# Interface swaps in an antibody Fv against a winged helix-turn-helix protein

The target was a winged helix-turn-helix domain-containing protein from Betaproteobacteria.

Target sequence: MQTIYTDTSNAAQRARLLDRLRTGPVSTFEARKNLEIMHPAGRIKELKDQGHKIEKLWVQEETETGVLHRIALYVLTGGEA

Starting Fv, numbered sequentially along each chain: VH: QVQLQESGPGLVKPSETLSLTCAVSGYSISSGSGWGWIRQPPGKGLEWIGSISYKELTVYNPSLKSRVTISVDTSKNQFSLKLSSVTAADTAVYYCAGPGDKGQSIDNWGQGTLVTVSS VL: QSVLTQPPSVSAAPGQKVTISCSGSSSNIGRFGVSWYQQLPGTAPKRLIYDNNKRPSGIPDRFSGSKSGTSATLGITGLQTGDEADYYCGTLDSRVHYVFGGGTKLEIK

This is the structural model for those sequences.
Amino acid sequence: MQTIYTDTSNAAQRARLLDRLRTGPVSTFEARKNLEIMHPAGRIKELKDQGHKIEKLWVQEETETGVLHRIALYVLTGGEA
Amino acid sequence: QVQLQESGPGLVKPSETLSLTCAVSGYSISSGSGWGWIRQPPGKGLEWIGSISYKELTVYNPSLKSRVTISVDTSKNQFSLKLSSVTAADTAVYYCAGPGDKGQSIDNWGQGTLVTVSS
Amino acid sequence: QSVLTQPPSVSAAPGQKVTISCSGSSSNIGRFGVSWYQQLPGTAPKRLIYDNNKRPSGIPDRFSGSKSGTSATLGITGLQTGDEADYYCGTLDSRVHYVFGGGTKLEIK
């Protein structure tokens, strides 16, 4: 189900991002495109400041042309208690 | 030159905890790379157990996640594996590995140590 | 069952060439770089290929790697009796888990 946002605040963006992170790693591109977050790194920093354990991993991912490109993935590595 | 050496008991009783340590030499474990454990039951294939960064968190194979803990001791330049509630199915050669190239490949492997689960 | 599928065995004569396939999905081979590992009898695995087609220092160019879609291939030319080993493909998946193929035994006859 695609989320329809009613609140464009950073708090609403953090809530969407955290919910997505619980289902798996998310790239900067996915956060912009699918979660409507223009500055995902800022929201990630805020979530980490709130105590969430999120790690940024650099991985090689294939582009549409088959070339490996270095991208960042954000991973929720600590569970919520 | 990075060298990895597994140590720990080679025989563990069923229902107990398998505990292994990997000593890292020629490279500081705190240099920010990922470190991991892989196992291989006799005559079978390789199975990734999990990985840890020295200052961050773990990623575990989902089939083992409930029983696995990987930890780092930077003061000893070591990382470790604990696998609880073992059965005969956990009999395998256990390899430690690293530093990880961001999880893309497994550059260096230890020599491996056989752990047998038997009463 | 292995996440990545490899043939259980392949065989060839000395001096010939062989290929070993590794089949996966869009969430692993189709997304991330593939590595190949050689395991000689009684030894730890050694990395032969990373990032689909790159060789670490010390690996001769008769070992090659390629990828098309969700399948990867290890090529070995000029086969030598010392190449008799198990060969594994490996890669990352979308959950940042590392996954291996089931392994392929290369027999030199």

All structures and binding effects described here were predicted by computation rather than measured at the bench.

## 1. VL F32->S

The first candidate, VL F32->S in CDR-L1, scored far below the starting design, which remained the template. The phenylalanine had rested against V59 and E61 on a target strand, whereas the serine variant could not be placed reliably. A small hydroxyl side chain probably could not replace the ring's broad nonpolar surface.

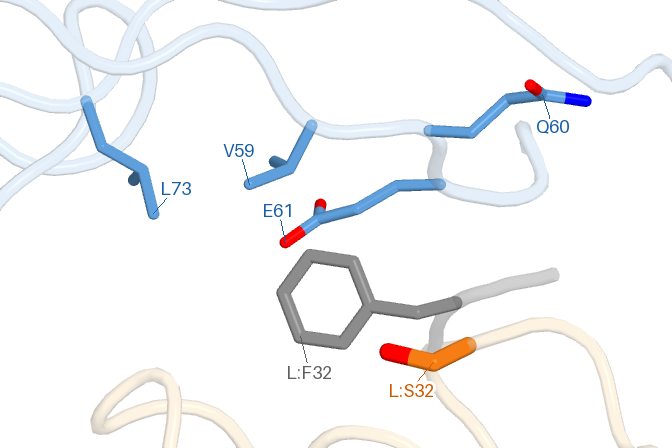
VL F32->S beside target V59 and E61, with the old side chain in gray, the new one in orange and target residues in blue. Dashes in these pictures mark polar contacts in a single prediction; a bond that most other predictions lack is treated as absent in the text.

## 2. VH S53->H / VL V96->F

The pair VH S53->H / VL V96->F was predicted to be damaging and was dropped. In the template, VH S53 donated a hydrogen bond to target E55, and VL V96 sat against target P25 and L57. No convincing binding mode emerged for the candidate. Either new ring might have crowded its site, but their effects could not be separated.

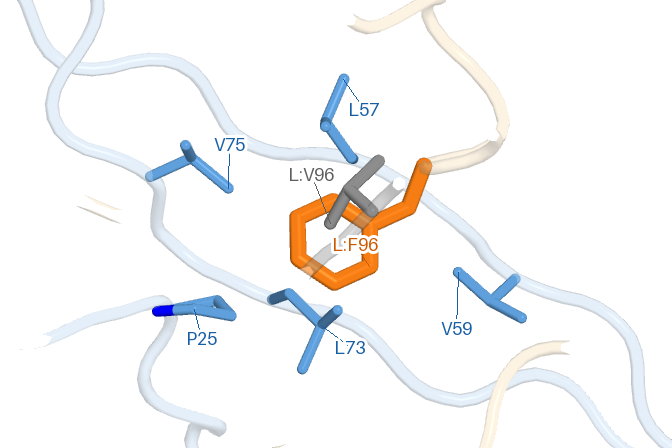
VL V96->F with target P25, L57 and L73.

## 3. VH L57->F / VH K102->T

With VH L57->F / VH K102->T, the candidate scored far above the template and replaced it. In CDR-H2, leucine had reached only target T77, while phenylalanine spread across target E55, L57, V75 and T77. In CDR-H3, lysine had leaned on target W58 with its positive charge near target R70. Threonine kept that packing, added target V59 and removed the charge.

VL G33 also gained a main-chain hydrogen bond with target Q60, and VL D51 came to rest against the same residue. Broader packing and relief of repulsion were both plausible causes, though neither swap was tested alone.

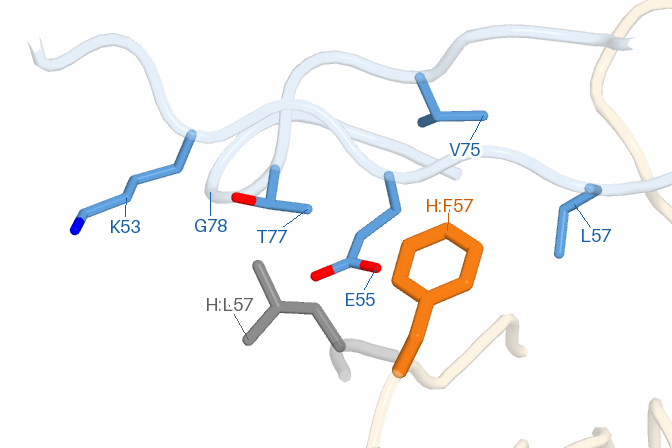
VH L57->F with target E55, L57, V75 and T77.

## 4. VH V59->I

VH V59->I in CDR-H2 was predicted to be tolerated, with no real gain, so the template kept valine. That residue had made no consistent contact, and the longer isoleucine only grazed target L57. The extra carbon apparently buried too little surface to matter.

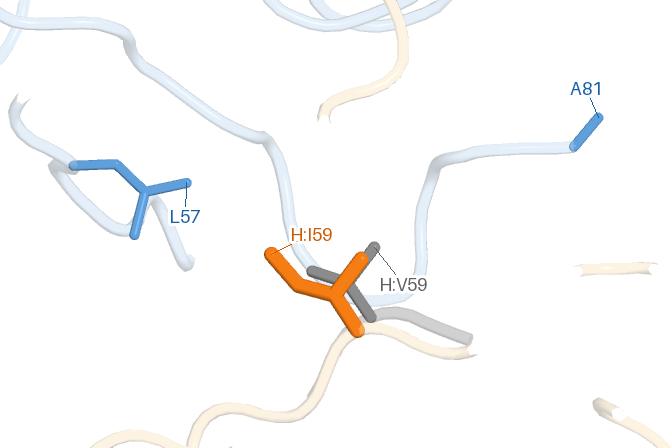
VH V59->I near target L57 and A81.

## 5. VH T58->S / VL F32->M

Combining VH T58->S / VL F32->M gave a candidate that scored far below the template, and neither swap was kept. VH position 58 had no lasting contact with either side chain. At VL position 32, methionine retained target E61 but let go of target V59, which also lost its contact with VL L92. This made the loss of the ring the likelier cause, although an indirect effect of the VH swap remained possible.

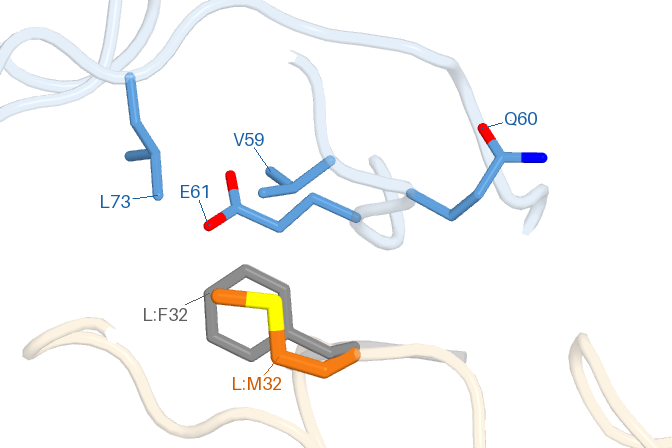
VL F32->M alongside target V59 and E61.

## 6. VL G33->M

VL G33->M in CDR-L1 was predicted to be severely damaging, and glycine stayed. Its backbone had been hydrogen-bonded to the backbone of target Q60; with methionine, the complex had no well-defined arrangement. Main chains this close can leave little room for a side chain, so crowding was a reasonable inference, as was a change in loop conformation.

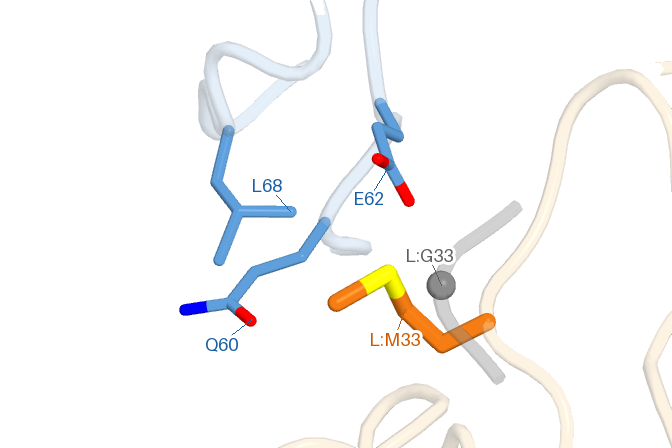
VL G33->M with target Q60, E62 and L68.

## 7. VL R95->K

The conservative CDR-L3 swap VL R95->K scored level with the template and was not adopted. Arginine had donated a hydrogen bond to the backbone of target T23, while lysine merely brushed target T23 and P25. That bond seemed to contribute little, as often happens when water can take its place.

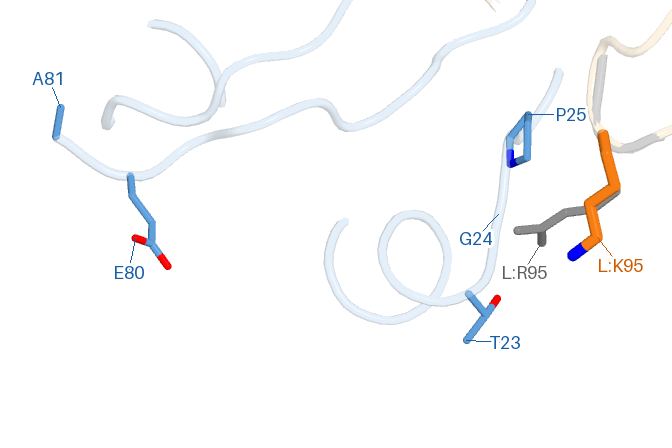
VL R95->K near target T23, G24 and P25.

## 8. VL V96->M

VL V96->M, also in CDR-L3, scored far below the template and was discarded. Valine had fitted against target P25 and L57, but methionine yielded no trustworthy structure to inspect. Together with the earlier candidate carrying phenylalanine here, this suggested limited room for a larger side chain.

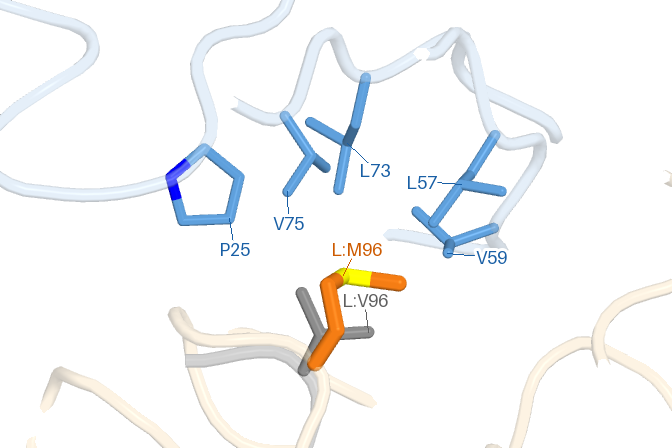
VL V96->M among target P25, L57, L73 and V75.

## 9. VH Q104->N

VH Q104->N in CDR-H3 was predicted to be advantageous and entered the template. Both amide residues lay against target V59 and Q60 and hydrogen-bonded to the latter's backbone. The difference appeared next door, where VH G103 gained a main-chain hydrogen bond with target W58. Shortening the side chain by a methylene may have let the loop settle closer to the strand without sacrificing its polar contact.

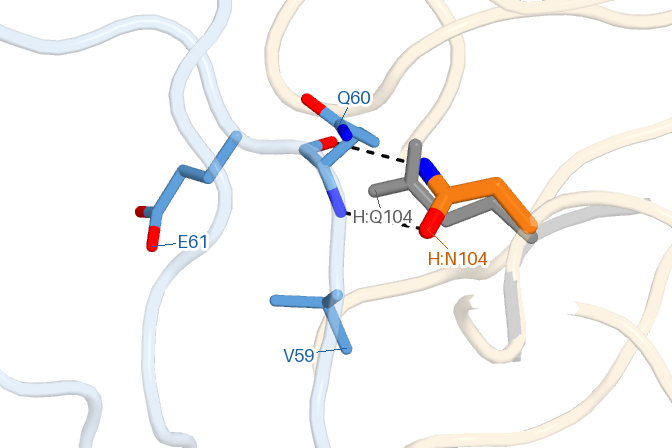
VH Q104->N beside target V59, Q60 and E61.

## 10. VL R95->Y

The candidate carrying VL R95->Y scored about even with the template, which stayed unchanged. Tyrosine exchanged the hydrogen bond to the target T23 backbone for glancing contact with target T23 and P25. The positive charge therefore looked as dispensable as the bond.

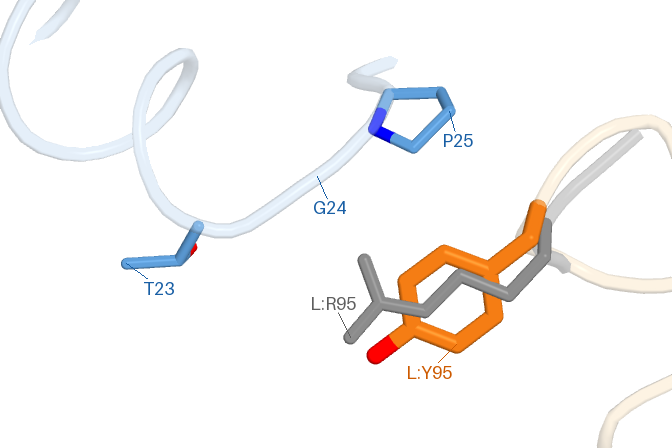
VL R95->Y with target T23, G24 and P25.

## 11. VH F57->D / VL D51->N

VH F57->D / VL D51->N was predicted to be highly damaging and was set aside. At VH position 57, aspartate gave up the ring's contacts with target L57, V75 and T77 and put a negative charge against target E55. In CDR-L2, asparagine preserved the packing against target Q60 and L68. Elsewhere, VL R31 lost its salt bridge to target E30, and VL V96 parted from target L73.

Lost packing and repulsion made the VH swap the stronger suspect, but the pairing did not clear the VL swap.

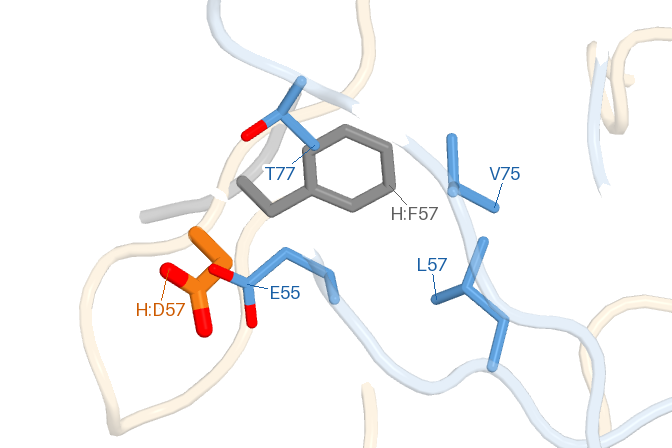
VH F57->D with target E55, L57, V75 and T77.

## 12. VL R95->H

VL R95->H was predicted to be tolerated but brought no advantage, leaving the template as it was. Histidine lacked arginine's bond to the target T23 backbone and only skimmed target P25. As with lysine and tyrosine, the result suggested a peripheral position with few chemical demands.

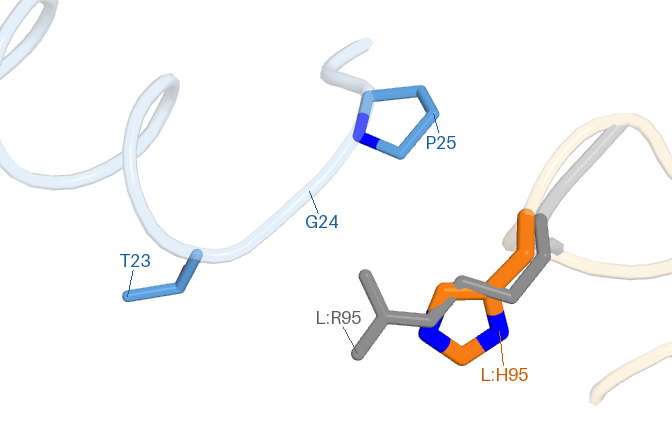
VL R95->H near target T23, G24 and P25.

## 13. VH N104->V / VL F32->I

The double swap VH N104->V / VL F32->I scored far below the template and went no further. Previously, VH N104 had engaged target V59 and Q60, and VL F32 had covered target V59 and E61. The Fv now docked differently, with VH V104 on target T77 and VL I32 on target E55, L57 and T77. Removing a hydrogen-bonding amide and an aromatic ring together probably undermined the original binding mode, and the new contacts did not appear to compensate.

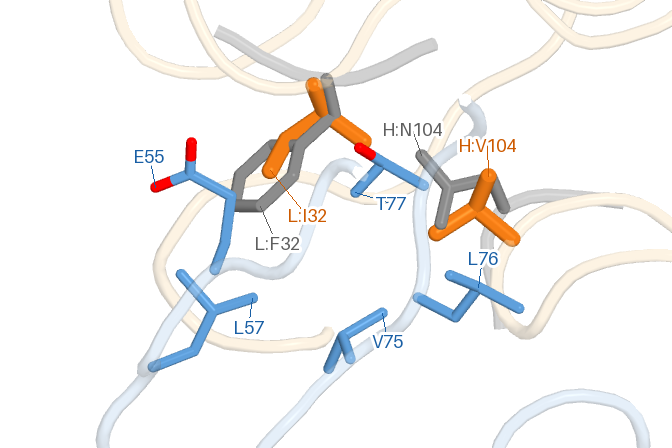
VL F32->I / VH N104->V near target E55, L57 and T77, with the old binder superimposed on the new pose.

## 14. VH F57->L / VL L92->F

VH F57->L / VL L92->F was predicted to be strongly damaging, so the template stood. Back at leucine, VH position 57 held only target E55, losing target L57, V75 and T77. VL F92 in CDR-L3 still met target V59, as leucine had. However, VH T102 came away from target W58 and V59, and VH D101 lost a salt bridge to target R70.

The smaller VH side chain could have weakened the packing, or the larger VL one could have displaced CDR-H3. This candidate did not distinguish the two.

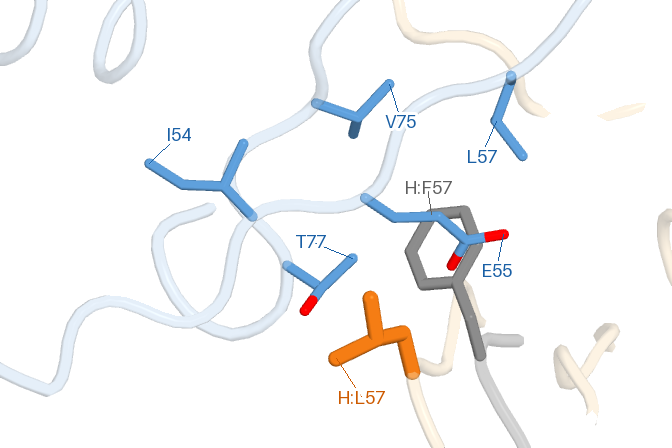
VH F57->L beside target E55, L57, V75 and T77.

## 15. VL R95->Y / VL V96->A

The adjacent swaps VL R95->Y / VL V96->A scored above the template, and both were carried forward. Tyrosine again traded the target T23 backbone bond for light contact with target T23 and P25. Alanine only grazed target P25, L57 and L73, where valine had packed. Meanwhile, VH D101 gained a backbone hydrogen bond to target R70, and VH F57 lost contact with target L57.

Tyrosine alone had been neutral on this same template, which pointed to alanine, by itself or in concert with tyrosine. The thinner local contacts did not explain the gain, but a smaller residue may have let CDR-H3 seat better.

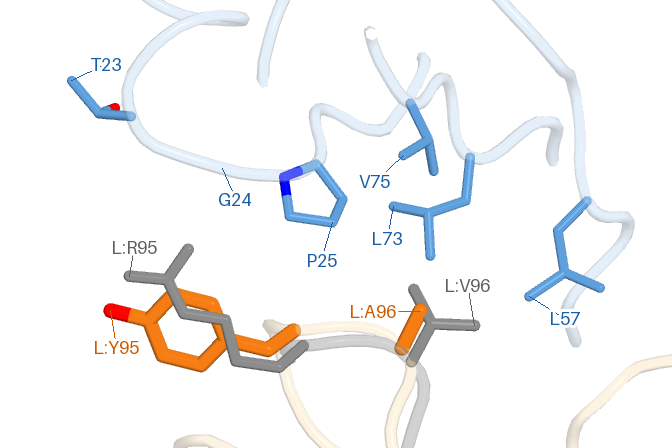
VL R95->Y / VL V96->A with target T23, P25, L57 and L73.

## 16. VH K55->S

VH K55->S in CDR-H2 scored on a par with the template and was not retained. Lysine had had no stable partner on the target, and serine came only marginally within reach of target E55. Neither seemed to contribute much to the interface.

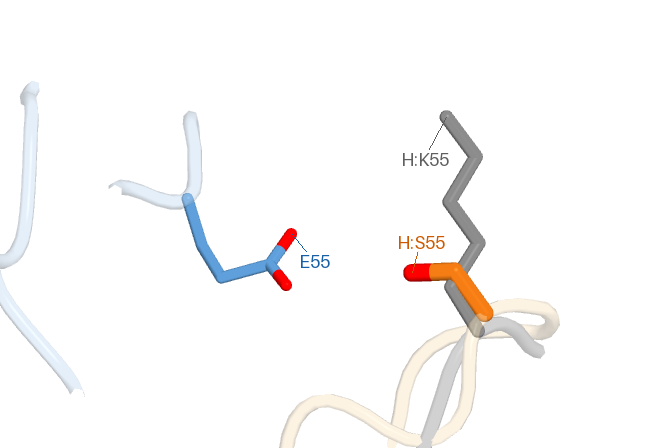
VH K55->S near target E55.

## The final design and what the predictions favored

The best design was candidate 15, which scored far above the start and had a confidently predicted interface. It carried VH L57->F / VH K102->T / VH Q104->N / VL R95->Y / VL V96->A.

Final sequence: VH: QVQLQESGPGLVKPSETLSLTCAVSGYSISSGSGWGWIRQPPGKGLEWIGSISYKEFTVYNPSLKSRVTISVDTSKNQFSLKLSSVTAADTAVYYCAGPGDTGNSIDNWGQGTLVTVSS VL: QSVLTQPPSVSAAPGQKVTISCSGSSSNIGRFGVSWYQQLPGTAPKRLIYDNNKRPSGIPDRFSGSKSGTSATLGITGLQTGDEADYYCGTLDSYAHYVFGGGTKLEIK

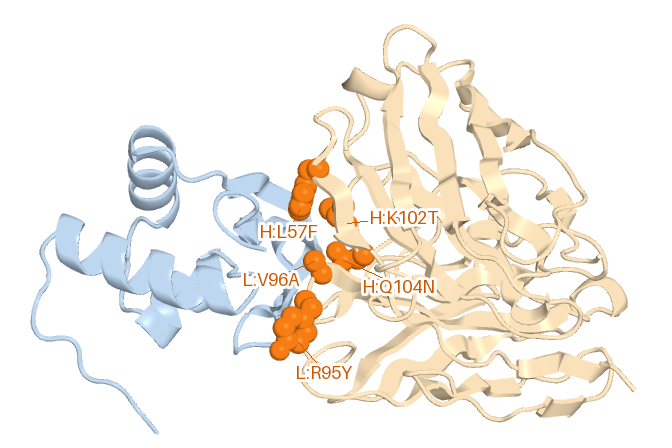
The whole final complex, with the target in pale blue, the binder in pale orange and side chains that differ from the start as orange spheres.

The predictions favored a binder that lay close along the target strand from W58 to E62. VH G103, VL G33 and VL R31 made main-chain hydrogen bonds with target W58, Q60 and E62, respectively. Compact residues suited this approach: glycine at VL 33, asparagine rather than glutamine at VH 104 and, on the evidence of a paired swap, neutral threonine at VH 102.

Aromatic packing was favored at VL F32, over target V59 and E61, and probably at VH F57, over target E55, V75 and T77. VL L92 added aliphatic contact with target V59. Complementary charges completed the modelled interface, with VH D101 at target R70, VL R31 at target E30 and E61, and framework VL K67 at target E62, although these residues were never swapped.

The predictions argued against losing the VL F32 ring and against bulk at VL 33 or VL 96, where alanine at the latter did best alongside VL Y95. Like charges near target E55 or R70 and a ring at VL 92 also looked unfavorable, though only in paired swaps. VH 55, VH 59 and VL 95 accepted every replacement tried and appeared the safest positions to vary.